# A nanobody against a putative polyhydroxyalkanoate system protein

The site on this target, a putative polyhydroxyalkanoate system protein from Gammaproteobacteria, posed a problem of mixed chemistry. Phenylalanine, methionine and proline formed a greasy surface, while a serine, a lysine and exposed backbone offered polar groups nearby. A binder had to fit both, because polar groups give up their water at a cost unless they find new partners.

Target sequence: MSEINITYPLECHIDHSKQTLQTMLNALRDKYAIQHEFVTETECRLSGSGVTGNLLIKDDGIEIYAKLGFFMIPFKSVIENEINNKLDECFDT

Starting nanobody (VHH): QVQLQESGGGLVQAGGSLRLSCAASGHGISIVDMGWFRQAPGKEREFVGAIMWNSGITSYADSVKDRFTISRDNAKNTVYLEMNNLKPEDTAVYYCAADIEYYDDSGGPYYQTYWGQGTQVTVSS

Predicted complex (target, then binder):
């Protein structure tokens, strides 16, 4: 499957998830050349070499979707791990 | 225009090693990632491994994961493939590929993939 599709539920601490979310987005930019642009306060567009996607901030969690093109498909697993690891930090103290 | 030049292929005995190089020529190019693909006779081209240019993060096909190593030299715009413990099934034409980022004055970034002409690796048993 050439898609990343993550739904991450957040039941509490939504107001301090902003720093964790920005840290994750910076890691995607710096490590995988995936750029981000907030089009609203709750919707972020993702783009890069062969990458098209978005991230939605919802009351009960975060949804991340990205299609990966030919040259980024080999990095799918490491990108998914990066996203999940950074979001897991949001729930740790 | 970007051109990719592979070198280092040849004939090697099973269990041996080879080092491939691929240099990207062009003025002021912005590399996103570079990598290697291979095509054996009668088979489709398959992914071998790739490296994100700035971060150095790598990804490998399962079939080569513990035997091949990708590295790069940013100053020379060159990617390397160190192949160890070679097997007859590694026999193929190895292709270098690069994904290059471009900007223009009226648009945002866009990307283009370039391919080398390939270099033959033959592993005898």
């Amino acid at each position: 499957m050439s898609e990343i599709n993550i739904t991450y539920p957040l039941e509490c601490h939504i107001d301090h998830s902003k720093q964790t979310l920005q840290t994750m987005l910076n890691a995607l930019r710096d490590k995988y050349a995936i750029q981000h642009e907030f089009v609203t306060e709750t919707e972020c567009r993702l783009s890069g070499s062969g990458v098209t996607g978005n991230l939605l901030i919802k009351d009960d969690g975060i949804e991340i979707y990205a299609k990966l093109g030919f040259f980024m498909i080999p990095f799918k697993s490491v990108i998914e791990n990066e996203i999940n690891n950074k979001l897991d930090e949001c729930f740790d103290t | 225009q970007v051109q990719l030049q592979e070198s280092g292929g040849g004939l090697v005995q099973a269990g041996g090693s080879l080092r491939l190089s691929c240099a990207a020529s062009g003025h002021g190019i912005s590399i996103v990632d570079m990598g290697w693909f291979r095509q054996a006779p009668g088979k489709e081209r398959e992914f071998v491994g790739a490296i994100m240019w700035n971060s150095g993060i790598t990804s490998y096909a399962d079939s080569v994961k513990d035997r091949f190593t990708i590295s790069r030299d940013n100053a020379k715009n060159t990617v390397y493939l160190e192949m160890n413990n070679l097997k007859p099934e590694d026999t193929a034409v190895y292709y270098c590929a690069a994904d290059i980022e471009y900007y223009d004055d009226s648009g945002g970034p866009y990307y283009q993939t370039y391919w080398g002409q390939g270099t033959q690796v033959t592993v005898s048993s």

Nothing was measured in a laboratory: every structure was computed, and every effect was judged from a prediction of the interface. Residues were numbered sequentially along each chain, not by an antibody scheme.

In the starting model, the nanobody's framework residues Phe37, Phe47 and Trp115 together covered target Phe70, Phe71 and Pro74. CDR2 lay across target Lys31, Tyr32, Met72, Pro74 and Phe75, while CDR1 and CDR3 met the area around target Ser49 and Phe71. Each design made one swap in the reference, meaning the best nanobody up to that point.

## Ser55 to Gln

Swapping Ser55 in CDR2 to Gln was predicted to diminish binding. The serine had rested against target Lys31 and hydrogen-bonded to its backbone. Glutamine found no lasting contact, and the nanobody settled in a different pose. Its longer side chain may have been unable to make such a close-range bond. The starting nanobody remained the reference.

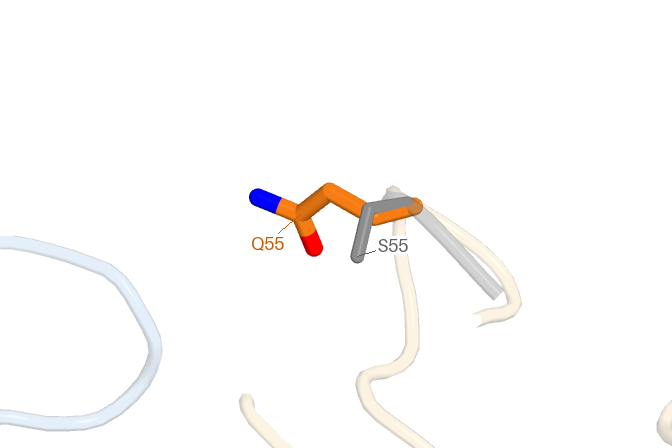
Ser55 to Gln, with the old binder laid onto the new pose, the old side chain gray and the new one orange; target residues, blue in the close-ups, were too distant to draw here. Dashes in these pictures mark polar contacts in a single prediction; only those that persist from model to model count as bonds in the text.

## Asp99 to Glu

The design with Asp99 to Glu in CDR3 was predicted to bind about as well as the reference. Both acids hydrogen-bonded to target Ser49 and lay against target Phe71. The extra methylene changed neither charge nor partners, and the swap was not kept.

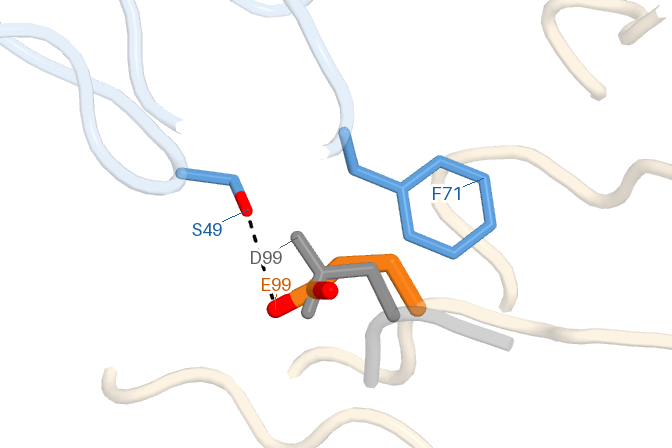
Asp99 to Glu, with target Ser49 and Phe71.

## Asp33 to Tyr

In CDR1, Asp33 to Tyr was predicted to boost binding. Aspartate had touched only target Phe71, whereas tyrosine also reached target Phe75. Binder Thr113 and Trp115 gained contact with Phe71, and binder Asp99 lost it. A neutral ring probably suited these phenylalanines better than a carboxylate, which is costly to shield from water. This design became the reference.

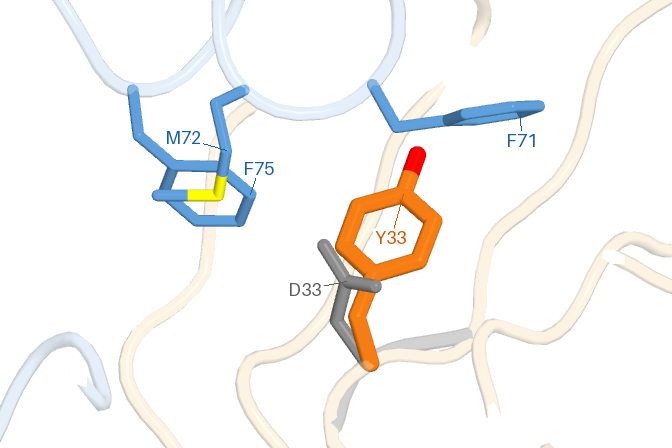
Asp33 to Tyr, with target Phe71, Met72 and Phe75.

## Ser55 to Ala

With Ser55 changed to Ala, the nanobody was predicted to bind far worse. It could no longer be placed reliably on the target, so its new contacts were unknown. Since alanine is serine without the hydroxyl, loss of the bond to the backbone of target Lys31 was a likely cause. Ser55 stayed.

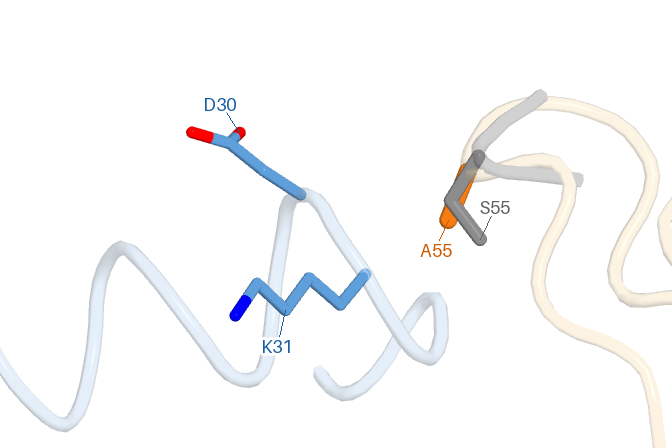
Ser55 to Ala, with the variant laid onto the earlier pose beside target Asp30 and Lys31.

## Ser59 to Asn

The CDR2 swap Ser59 to Asn was predicted to diminish binding and was dropped. Asparagine preserved serine's hydrogen bond to the backbone of target Pro74 and its contact with target Phe75. However, it no longer nestled against the proline, and binder Met52 lost touch with target Met72. The larger amide seemed to keep the bond at the expense of the surrounding fit.

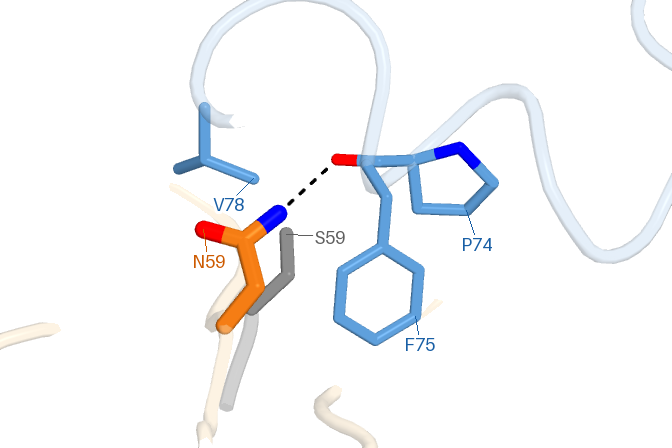
Ser59 to Asn, with target Pro74, Phe75 and Val78.

## Tyr111 to Arg

Changing Tyr111 in CDR3 to Arg was predicted to diminish binding sharply. Tyrosine had covered target Gly48 and Ser49, but arginine met only Ser49. Glycine leaves its backbone open to a flat ring, and a flexible, charged chain was probably a poor substitute. The reference kept its tyrosine.

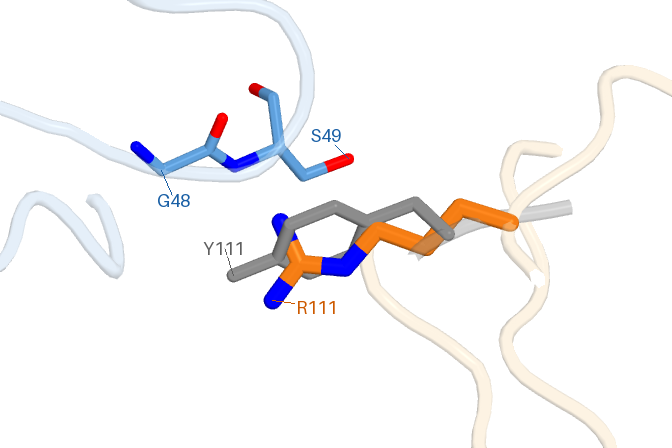
Tyr111 to Arg, with target Gly48 and Ser49.

## Ser59 to Tyr

The design carrying Ser59 to Tyr was predicted to bind far worse and was set aside. Tyrosine still touched target Phe75 and reached target Tyr32, but it gave up both the packing and the backbone hydrogen bond at target Pro74. A new aromatic neighbour apparently could not repay that loss. As with asparagine, the position seemed to have little use for added bulk.

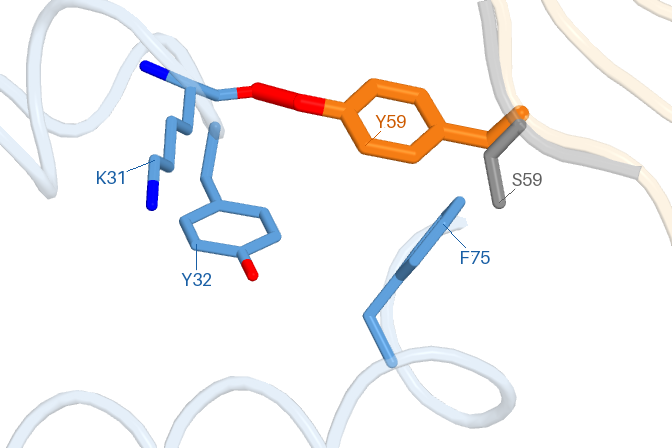
Ser59 to Tyr, with the old binder laid onto the new pose beside target Lys31, Tyr32 and Phe75.

## Asp99 to Ser

Swapping Asp99 to Ser gave a design predicted to bind better. Both residues hydrogen-bonded to target Ser49, so their contacts did not explain the gain. One possibility was that a small, neutral side chain cost less to hold at the interface than an acid. The new reference carried Tyr33 and Ser99.

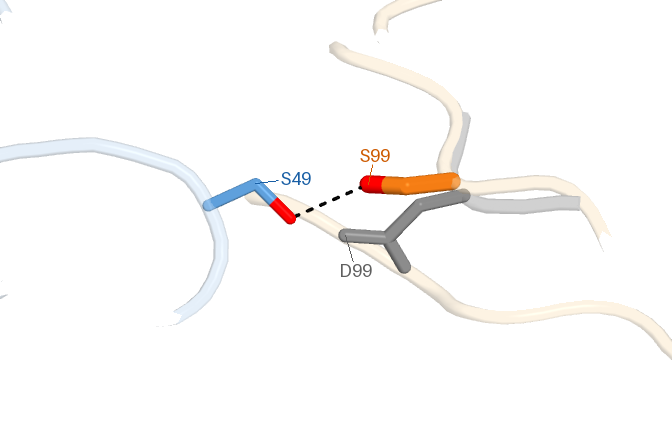
Asp99 to Ser, with target Ser49.

## Ile57 to Leu

Ile57 to Leu, in CDR2, was predicted to diminish binding. The two isomers each lay against target Lys31 and Tyr32, leaving no lost partner to blame. Isoleucine branches closer to the backbone, and that shape may have fitted the surface or steadied the loop better. Ile57 was retained.

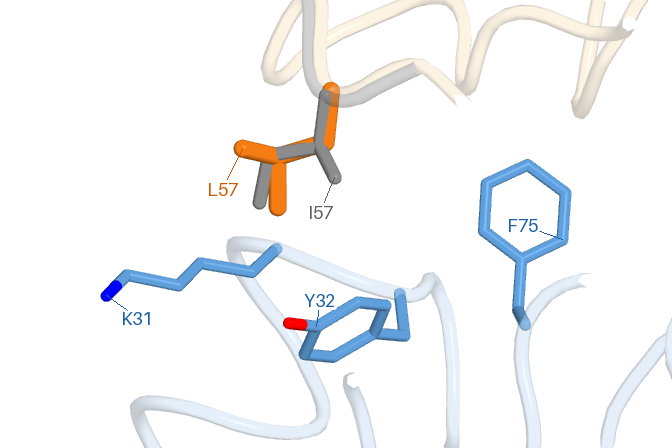
Ile57 to Leu, with target Lys31, Tyr32 and Phe75.

## Ser99 to Leu

With Ser99 swapped to Leu, the nanobody was predicted to bind worse. Leucine touched target Ser49 but lacked serine's hydrogen bond to it. Binder Tyr33, which in this reference lay against target Met72, traded that contact for target Phe75. Either the missing bond or crowding by the larger side chain could have been responsible. The reference was unchanged.

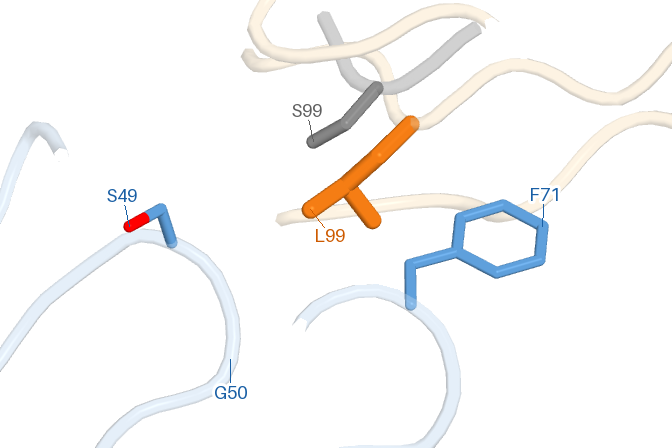
Ser99 to Leu, with target Ser49, Gly50 and Phe71.

## Ser99 to Glu

Ser99 to Glu was also predicted to diminish binding and was discarded. Glutamate kept the hydrogen bond to target Ser49 and even packed against that residue. The bond alone was therefore not enough, and size or charge seemed to matter, consistent with serine's earlier advantage over aspartate.

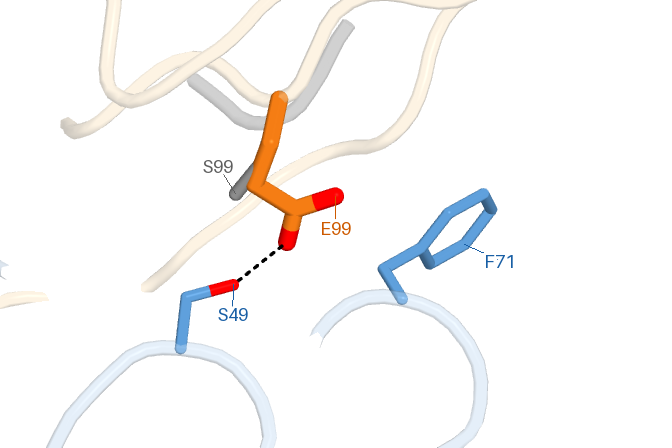
Ser99 to Glu, with target Ser49 and Phe71.

## Tyr111 to Arg alongside Ser99

Tyr111 to Arg, now made in the reference containing Ser99, again gave a design predicted to bind far worse. As before, arginine held on to target Ser49 and lost target Gly48. The repeat supported the idea that the ring's cover of this stretch mattered with either aspartate or serine at binder position 99. Tyr111 stayed.

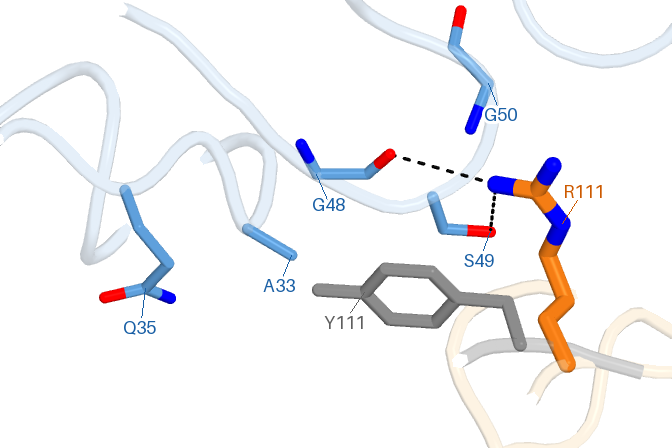
Tyr111 to Arg, with target Ala33, Gln35, Gly48, Ser49 and Gly50.

## Tyr33 to Leu

Changing Tyr33 to Leu was predicted to boost binding. Leucine met target Phe71 and Met72, just as tyrosine had in the reference. Around it, binder Ser99 gained contact with Phe71, while binder Thr113 and Trp115 lost theirs. These shifts gave no clear explanation, though a compact, wholly nonpolar side chain may have fitted the patch more comfortably. The design with Leu33 and Ser99 became the reference.

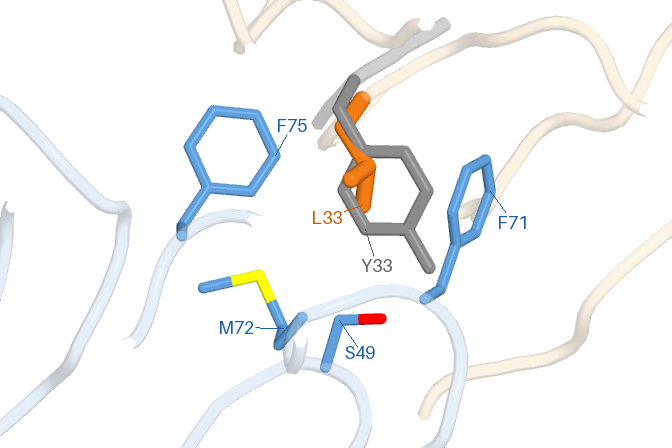
Tyr33 to Leu, with target Ser49, Phe71, Met72 and Phe75.

## Ser55 to Pro

Ser55 to Pro was predicted to diminish binding greatly and was not kept. Where serine had bonded to the backbone of target Lys31, the proline design yielded no trustworthy arrangement of the complex. Proline lacks both a hydroxyl and a backbone NH, and it restricts loop shape, so it may have removed the bond and distorted CDR2 as well.

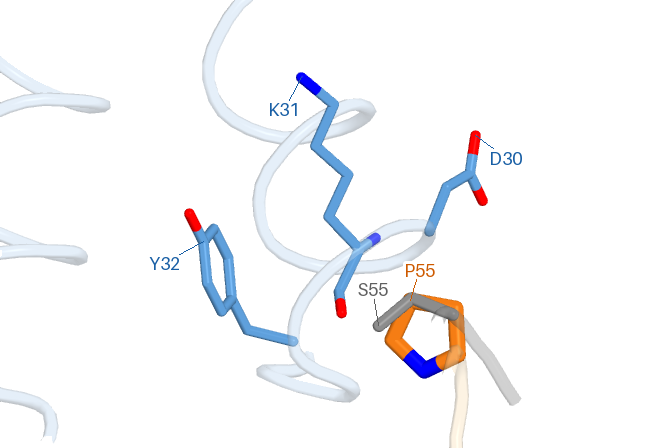
Ser55 to Pro, with target Asp30, Lys31 and Tyr32.

## Thr58 to Pro

Swapping Thr58 in CDR2 to Pro left predicted binding about the same. Either residue only grazed target Phe75, and binder Ile57 lost its own contact with that ring at no evident cost. Position 58 probably tolerated proline because it contributed little to the interface. The reference kept threonine.

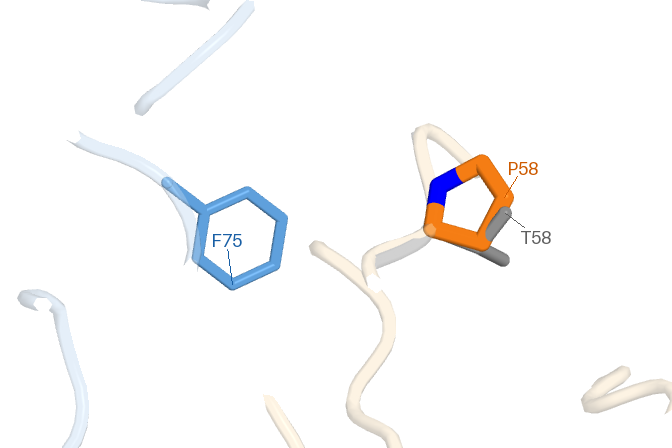
Thr58 to Pro, with target Phe75.

## Leu33 to Asp

The design with Leu33 to Asp, a return to the starting residue, was predicted to bind far worse. Aspartate still touched target Phe71 but lost target Met72. This reinforced the inference that a charge was poorly suited to these nonpolar side chains. Leu33 remained.

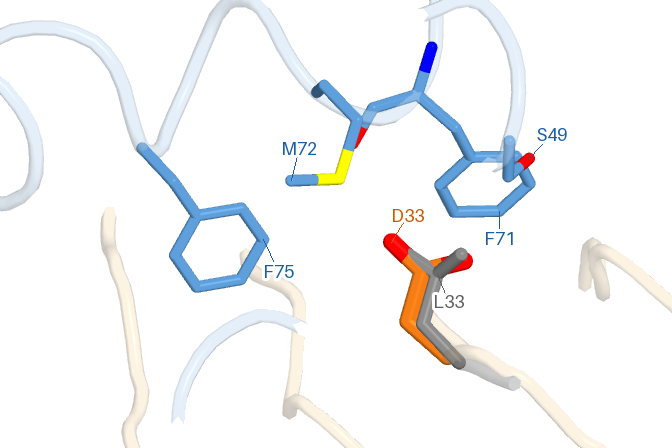
Leu33 to Asp, with target Ser49, Phe71, Met72 and Phe75.

## Gln112 to Glu

In CDR3, Gln112 to Glu was predicted to make little difference to binding. Neither residue had a persistent contact with the target, so the added charge presumably stayed in water. The swap was not carried forward.

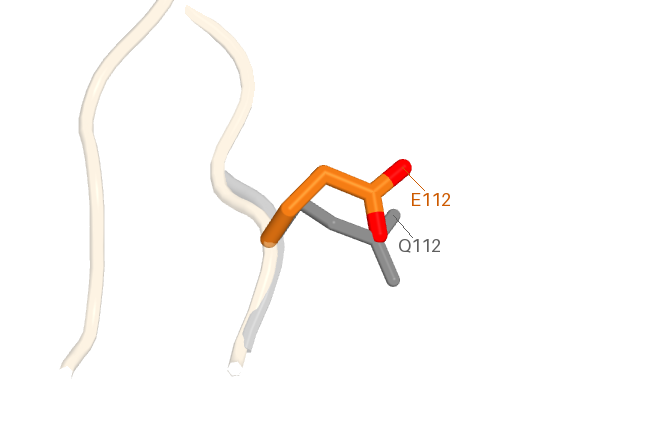
Gln112 to Glu, with no target residue near enough to draw.

## Ser99 to Thr

With Ser99 changed to Thr, the nanobody was predicted to bind about equally well. Serine had hydrogen-bonded to target Ser49 and leaned on target Phe71, whereas threonine only brushed them. This suggested that a fairly small, neutral residue could do without the bond. Serine stayed in the reference.

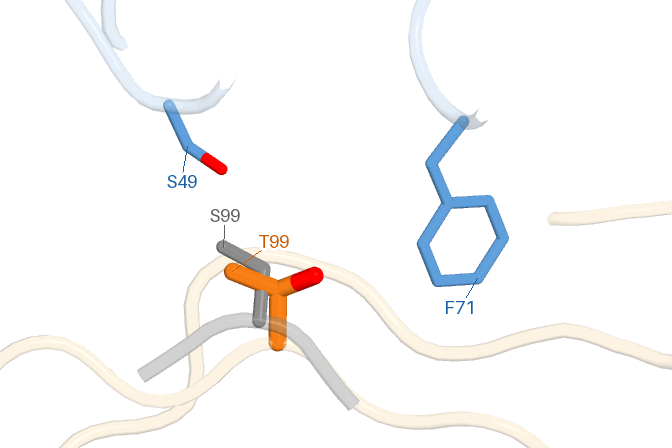
Ser99 to Thr, with target Ser49 and Phe71.

## Ser99 to Ala

Ser99 to Ala left predicted binding essentially unchanged and was not adopted. Alanine lost the hydrogen bond to target Ser49 but still met target Phe71, which binder Thr113 now touched too. Because the bond again appeared dispensable, leucine's earlier penalty at this position more likely came from its bulk.

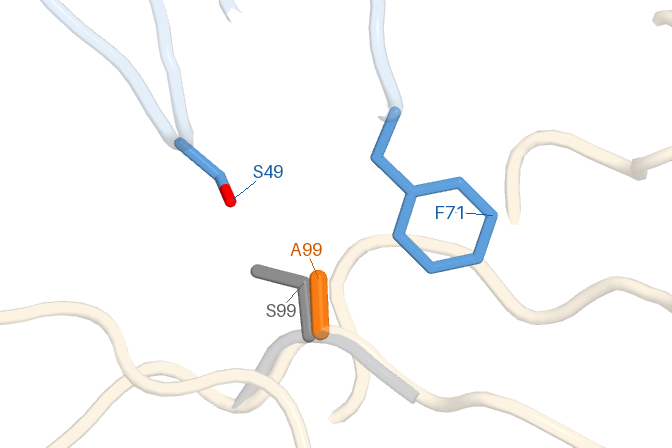
Ser99 to Ala, with target Ser49 and Phe71.

## Asp33 to Leu with Asp99 to Ser

The best design overall differed from the start by two swaps, Asp33 to Leu and Asp99 to Ser. It was predicted to bind far better than the starting nanobody, and its interface was modelled with confidence.

Final sequence: QVQLQESGGGLVQAGGSLRLSCAASGHGISIVLMGWFRQAPGKEREFVGAIMWNSGITSYADSVKDRFTISRDNAKNTVYLEMNNLKPEDTAVYYCAASIEYYDDSGGPYYQTYWGQGTQVTVSS

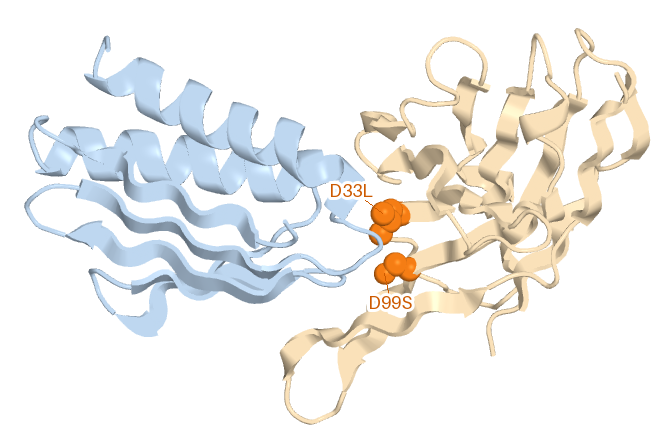
The whole final complex, with the target pale blue, the binder pale orange, and the changed side chains, Leu33 and Ser99, as orange spheres.

## What the target wanted from a binder

At the greasy patch, the predictions favored a hydrophobic side chain at binder position 33, against target Phe71 and Met72, with leucine ahead of tyrosine and aspartate behind both. At binder position 99 they favored something small and neutral. Serine, threonine and alanine served about equally, while the acids and leucine fared worse than serine.

In CDR2, the predictions favored serines at positions 55 and 59, which bonded to the target backbone at Lys31 and Pro74 respectively. They also preferred isoleucine to leucine at binder position 57, against target Lys31 and Tyr32, and the ring of binder Tyr111 over target Gly48 and Ser49. Binder Val32, Phe37, Phe47, Ala50, Met52, Ala97 and Trp115 completed the modelled interface but were never varied. Binder positions 58 and 112 each tolerated the one swap tried.

The changes to avoid in the binder, as far as the predictions went, were an acid at 33, an acid or added bulk at 99, loss of serine at 55, a larger side chain at 59, leucine at 57 and arginine at 111.